Fitting a nanobody to a gamma-glutamylcyclotransferase family protein

How do you cover a surface that is part charged and part oily? This site on a gamma-glutamylcyclotransferase family protein mixes glutamates and arginines with aromatic and aliphatic side chains, spread over helices and loops. Burying a nonpolar group usually pays, but stripping water from a charge is costly unless a partner takes its place.

The target sequence: MLTIYVFVYGTLRAGESNDVARAAEARAIAQPRLIGEATLRGHLYDFGAYPGLVRDDTAQPVRGEVYEMVQALLPVLDEIEEVYPGEVGLFVREVCEIEVDGRRLSCFYYPIHADRATGLPRIESGDWVDHDRVRRERSTQ

The starting nanobody: QLQLVESGGGLVQAGGSMRLSCAASRNIEDYRVGWHRQAPGKQRELVAKIADRVTLYADSVKGRFTISRDNTKNTVYLQMNSLKVEDTAVYYCAARSNSSLEVYWGQGTQVTVSS

Every structure and binding effect here is computed, not measured, and may be mistaken. Numbering runs sequentially along each chain, with no antibody scheme. Each mutant is compared with the parent sequence, the best design up to that point, and all mutations lie in the nanobody's binding loops, CDR1, CDR2 and CDR3.

Problem: What does L56A/N98R do, trimming a CDR2 side chain and adding charge to CDR3?

Solution: It is predicted to destabilize the complex severely. In the parent, L56 rests against the target's G89, L90 and R116, while N98 touches target A49 and hydrogen bonds through its backbone to target N18. Alanine probably leaves a gap, but the mutant has no reliable pose to confirm this.

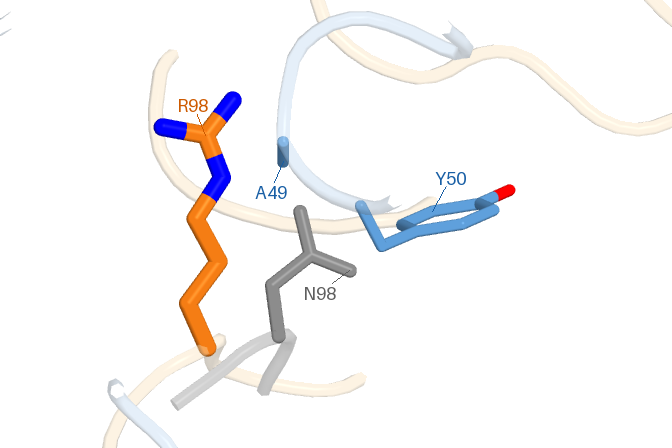
N98R beside target A49 and Y50, with the old side chain gray, the new one orange and target residues blue. Only one of the repeated predictions is pictured each time, with dashes for its possible hydrogen bonds; some don't hold up in repeat predictions, and the text doesn't count them.

Problem: How does D52N/L101V fare, with a charge removed from CDR2 and a shorter side chain in CDR3?

Solution: It scores above the starting design and becomes the parent sequence. D52 hydrogen bonds to the backbone of target A49, whereas N52 bonds to target Y50 and the backbone of F47. An amide can both donate and accept hydrogen bonds, which may suit this loop. V101 keeps the leucine's contact with target I80 and trades R27 and V76 for E79. Elsewhere, binder L56 reaches target V88, and binder R96 exchanges its salt bridge to target E79 for a bond to the I80 backbone. Neither mutation can be credited alone.

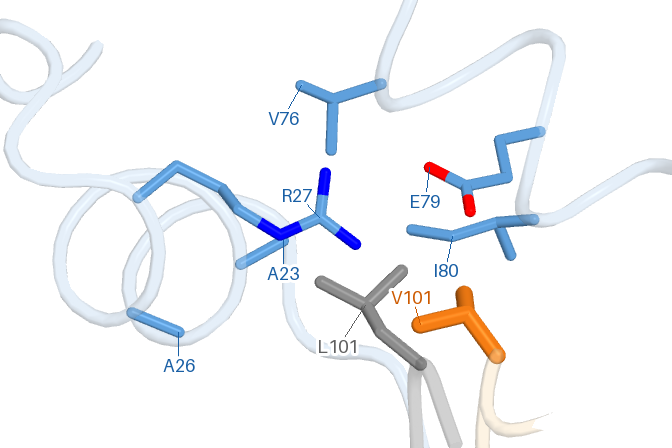
L101V among target R27, V76, E79 and I80.

Problem: What happens when R32W/V101Y puts aromatic rings into CDR1 and CDR3?

Solution: Computed binding goes down sharply, and no dependable arrangement emerges. The parent's R32 lies against target Y50 and forms a salt bridge with E82, a pairing tryptophan cannot make. Tyrosine may also be too bulky where V101 meets target E79 and I80.

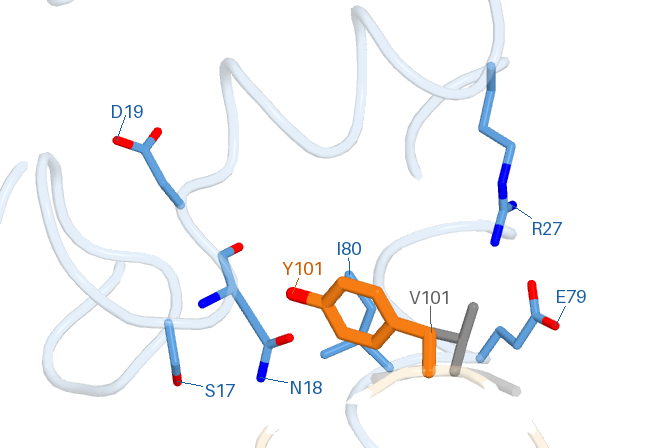
V101Y laid onto the parent's pose, near target N18, R27, E79 and I80.

Problem: How does CDR2 respond to the neighboring mutations N52P/R53K?

Solution: The pair is predicted to be strongly deleterious. Proline lacks the amide with which N52 bonds to target F47 and Y50, and it constrains the backbone. R53 only grazes target G119, L120 and P121, so position 52 is the likelier cause, although the mutant cannot be placed well enough to tell.

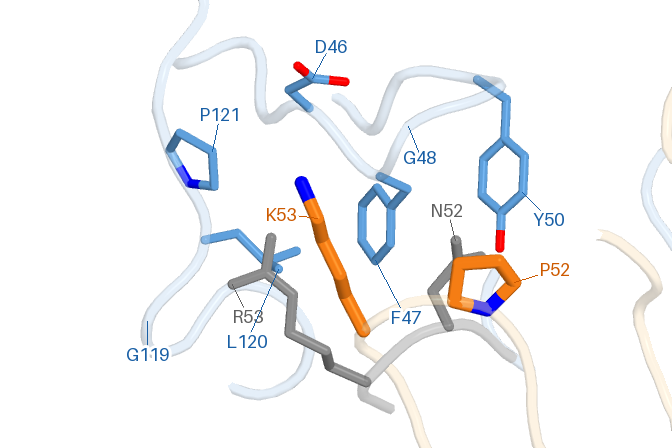
N52P and R53K with target F47, Y50, L120 and P121.

Problem: What comes of shrinking CDR3 side chains with R96T/S99G?

Solution: This mutant scores far below the parent. R96 forms a salt bridge with target E82 and hydrogen bonds to the backbone of E79 and I80, and threonine has neither its reach nor its charge. S99 merely brushes target S17 and N18, though glycine could loosen the loop. The new contacts are uncertain.

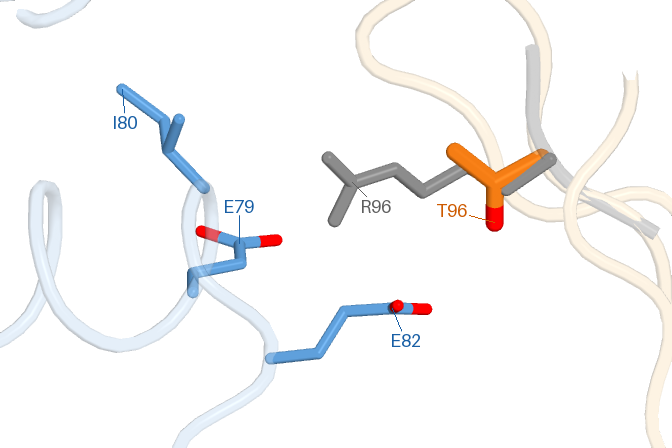
R96T laid onto the parent's pose, beside target E79, I80 and E82.

Problem: What about R53P/V101L, which places proline in CDR2 and returns leucine to CDR3?

Solution: Computed binding goes up substantially, and this mutant becomes the parent sequence. Where R53 hardly meets the target, P53 nestles against its F47 and L120. The backbones of binder A51 and N52 gain hydrogen bonds to target Y50, while N52 gives up its bond to F47, and binder R32 and N98 ease away from Y50. Proline plausibly supplies a compact nonpolar surface and holds the loop in a useful shape. L101 touches target E79 and I80 just as valine does, so the contacts point toward proline, though no mutant isolates it.

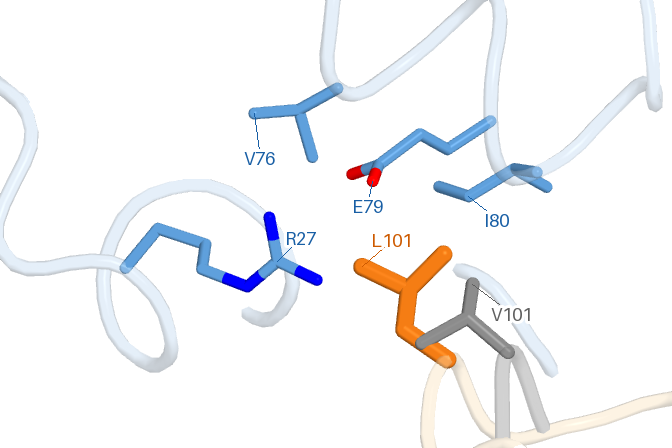
V101L with target R27, V76, E79 and I80.

Problem: How do the larger CDR2 side chains of K49R/P53W affect the complex?

Solution: They are computed to be highly unfavorable, leaving no trustworthy pose. K49 forms a salt bridge with target E82, and arginine keeps the charge but alters its geometry. Tryptophan removes proline's backbone constraint and may crowd target F47 and L120.

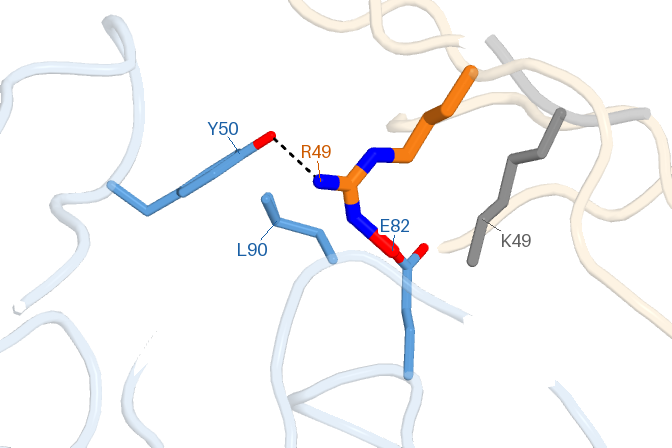
K49R near target Y50, E82 and L90.

Problem: What follows from K49F/L101M, with a ring in CDR2 and a flexible thioether in CDR3?

Solution: The mutant scores well below the parent. F49 touches target E82 and L90 but cannot keep lysine's salt bridge, and binder R32 loses its bridge to E82 too. M101 leaves target E79 and I80 for N18, R22 and A23, and the backbone bond from binder N52 to target Y50 disappears. New contacts, such as binder V54 with target L90, apparently cannot repay the cost of covering a carboxylate while removing its partners.

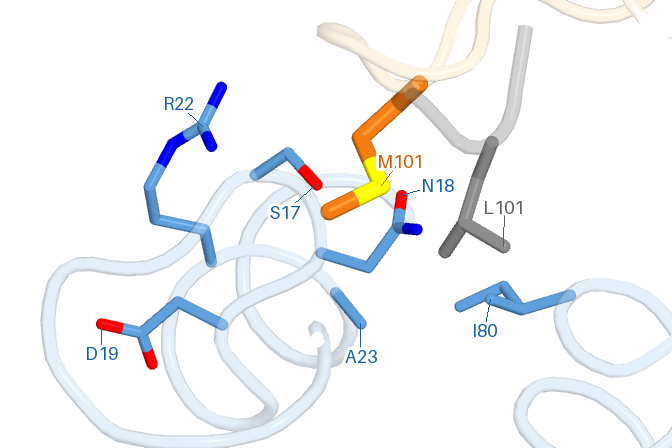
L101M with the parent laid onto the new pose, near target N18, R22, A23 and I80.

Problem: What if K49A/R96S takes positive charge out of CDR2 and CDR3?

Solution: This is predicted to destabilize the complex greatly. Both original residues form salt bridges with target E82, and R96 also holds the backbone of E79 and I80. The mutant has no settled position, consistent with small neutral side chains leaving that acidic patch unsatisfied.

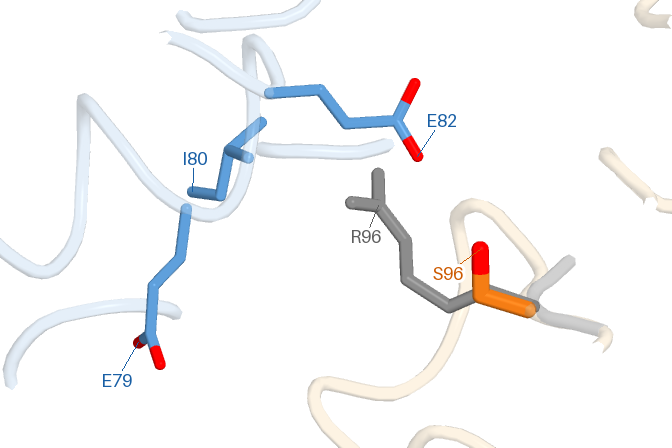
R96S laid onto the parent's pose, facing target E79, I80 and E82.

Problem: How does R32Y/P53S do, bringing hydroxyl groups to CDR1 and CDR2?

Solution: Computed binding falls steeply. Tyrosine cannot replace the salt bridge from R32 to target E82, and serine offers target F47 and L120 less nonpolar surface than proline does. Without a credible model of the mutant complex, either loss could be responsible.

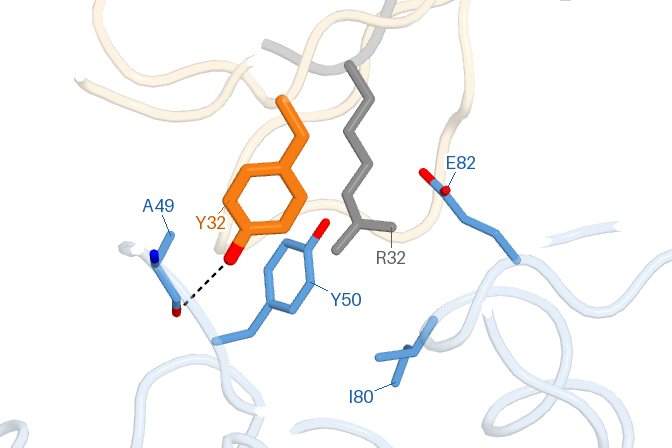
R32Y beside target A49, Y50, I80 and E82.

Problem: What does extra hydrophobic bulk in CDR2 and CDR3 do in L56W/S99L?

Solution: It is predicted to be very deleterious, and the binding mode becomes unclear. L56 fits against target V88, G89, L90 and R116, where an indole may be too large. Leucine at 99 puts an oily group where serine meets the target's polar S17.

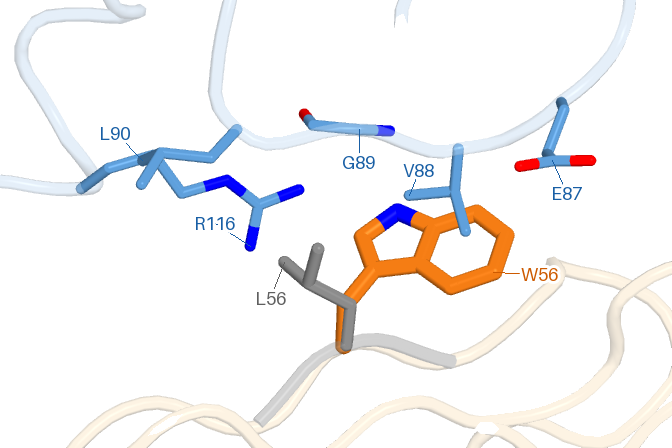
L56W laid onto the parent's pose, with target V88, G89, L90 and R116.

Problem: And if L56S/L101K makes leucines in CDR2 and CDR3 polar?

Solution: The result is computed to be strongly unfavorable, and the nanobody adopts a different pose. S56 only skims target E87, abandoning the patch around L90. K101 leaves target E79 and I80 to lie against Y50 and F91 and form a salt bridge with E81. That new charge pair seems a poor exchange for the original fit.

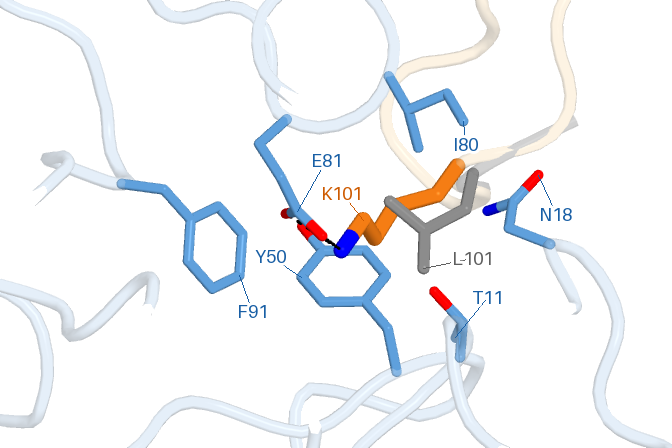
L101K with the parent laid onto the new pose, near target Y50, I80, E81 and F91.

Problem: How does CDR3 take N98F/S99T, a ring next to a branched side chain?

Solution: The change is predicted to be roughly neutral, so the parent sequence stays. F98 preserves the backbone hydrogen bond to target N18 and shifts its side-chain contact from A49 to Y50. T99 touches target S17 more lightly than serine does. Binder R96 loses its bonds to the target's E79 and I80 backbone but finds Y84, while binder R32 picks up the I80 backbone. These gains and losses may simply cancel.

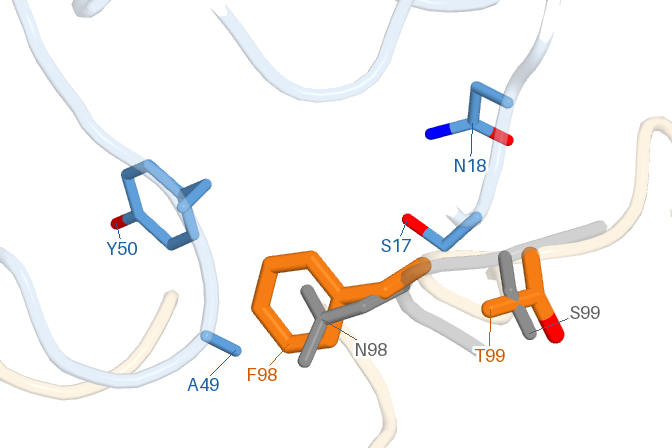
N98F and S99T with target S17, N18, A49 and Y50.

Problem: What is the effect of L56D/N98R, an acid in CDR2 and a base in CDR3?

Solution: It scores far below the parent, with no convincing placement. Aspartate brings a charge to leucine's spot beside target V88 and L90, where shedding water is probably costly. Arginine might also fit poorly near target N18 and A49, but both N98R mutants so far also replace L56, which obscures its own effect.

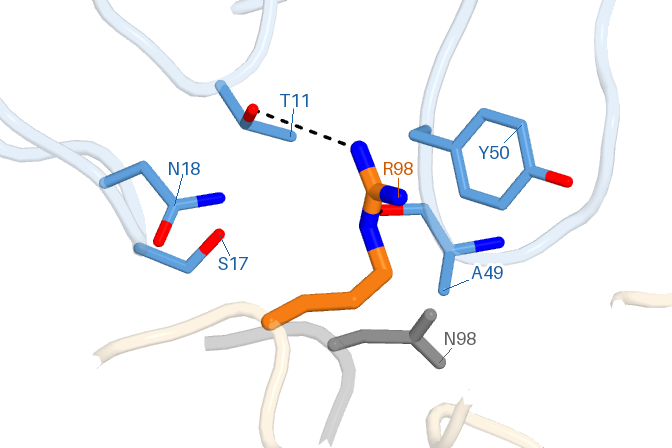
N98R near target S17, N18, A49 and Y50.

Problem: What does L56Q/A58V do, keeping both CDR2 positions uncharged?

Solution: Computed binding drops a long way. Glutamine is close to leucine in size, but its polar tip may suit target V88 and L90 poorly. A58 makes only glancing contact with target V88, and with the mutant's pose unresolved, the contacts say little about valine.

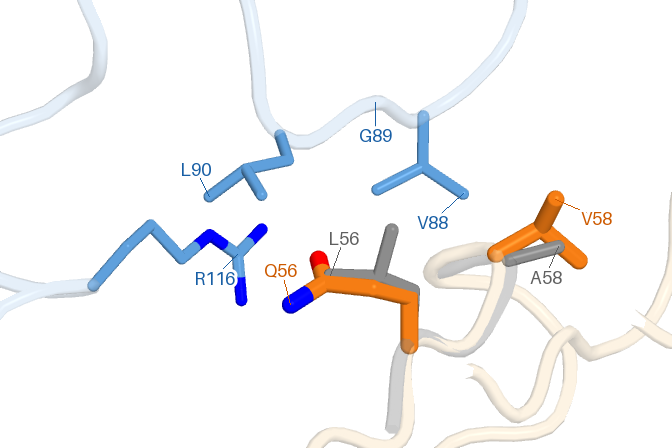
L56Q and A58V laid onto the parent's pose, beside target V88, G89, L90 and R116.

Problem: How does V54Y/N98V compare, with a ring in CDR2 and a valine in CDR3?

Solution: It is computed to be much less favorable and yields no clear pose. V54 sits against target F47, next to binder P53, and tyrosine may overfill that space. Valine branches close to the main chain, which could disturb the backbone bond from position 98 to target N18 that phenylalanine preserves.

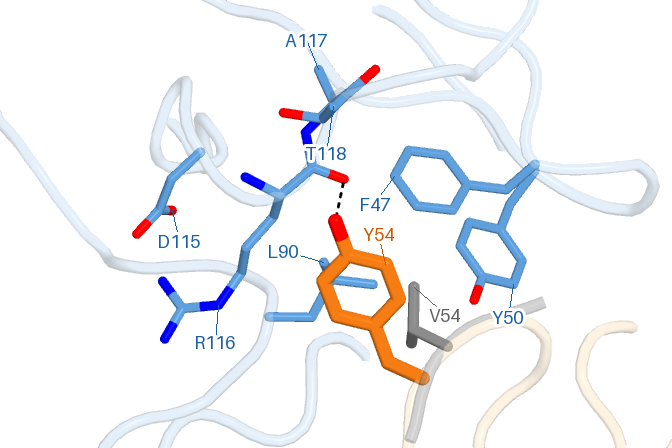
V54Y among target F47, Y50, L90 and R116.

Problem: What happens with a pair of tryptophans in CDR2, N52W/L56W?

Solution: They are predicted to destabilize the complex heavily. N52 lies close enough to bond through its backbone to target Y50, and L56 already meets the target's V88 to L90 stretch and R116. Large rings might push the loop away, though the modelled geometry is too uncertain to show it.

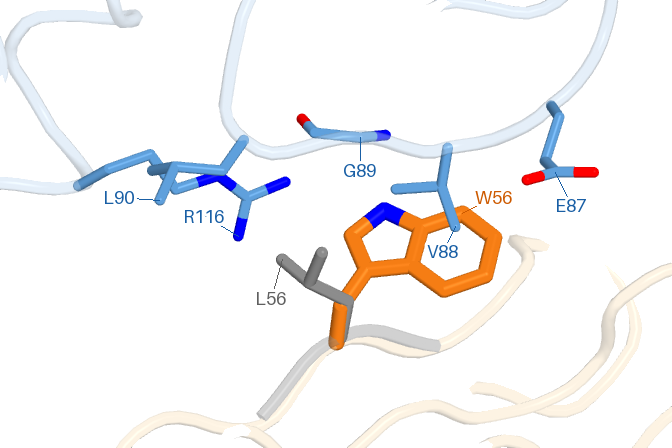
L56W laid onto the parent's pose, near target E87, V88, L90 and R116.

Problem: What if Y57R/R96L adds an arginine to CDR2 and removes one from CDR3?

Solution: The swap is predicted to be severely deleterious, with no well-defined complex. Leucine cannot reproduce R96's salt bridge to target E82 or its bonds to the E79 and I80 backbone. Y57 scarcely reaches target V88, so a charge there is unlikely to compensate, even though net charge is unchanged.

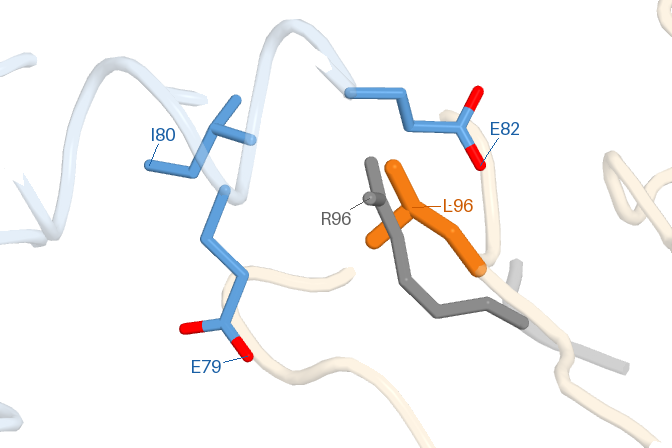
R96L beside target E79, I80 and E82.

The best design overall is the R53P/V101L mutant, which scores far above the start and has a moderately confident predicted interface. Because position 101 returns to leucine, its net mutations are D52N/R53P.

Its sequence: QLQLVESGGGLVQAGGSMRLSCAASRNIEDYRVGWHRQAPGKQRELVAKIANPVTLYADSVKGRFTISRDNTKNTVYLQMNSLKVEDTAVYYCAARSNSSLEVYWGQGTQVTVSS

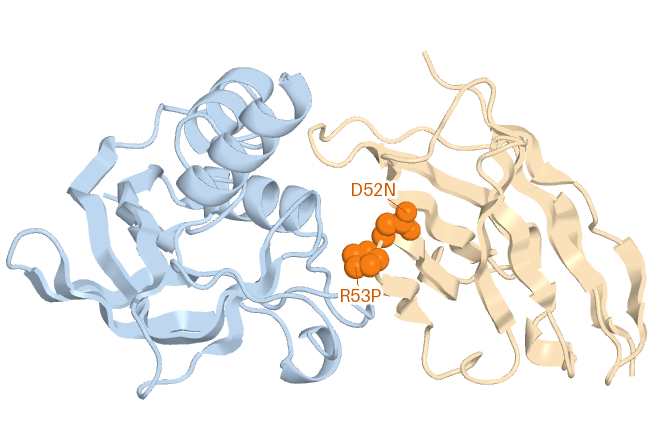
The whole final complex, with the target pale blue, the binder pale orange and the side chains that differ from the start, N52 and P53, as orange spheres.

What does this target want from a binder? The predictions favor long, positively charged side chains around its E82, supplied by the binder's R32, K49 and R96, with R96 also bonding to the nearby target backbone. Along CDR2 they favor a neutral asparagine at 52, backbone hydrogen bonds to target Y50, and compact nonpolar residues: proline at 53 against target F47 and L120, valine at 54 against F47, and leucine at 56 against V88 and L90. In CDR3, leucine or valine at 101 suits target I80, while 98 and 99 allow some variation, at least in a mutant that keeps the backbone bond to target N18.

The predictions disfavor removing the charges around target E82, making binder position 56 small or polar, and crowding large aromatics into binder positions 52, 53, 54 or 56. Since every mutant carries two mutations, each of these preferences is an inference, best supported where different pairs tell the same story, as they do for the binder's L56 and R96.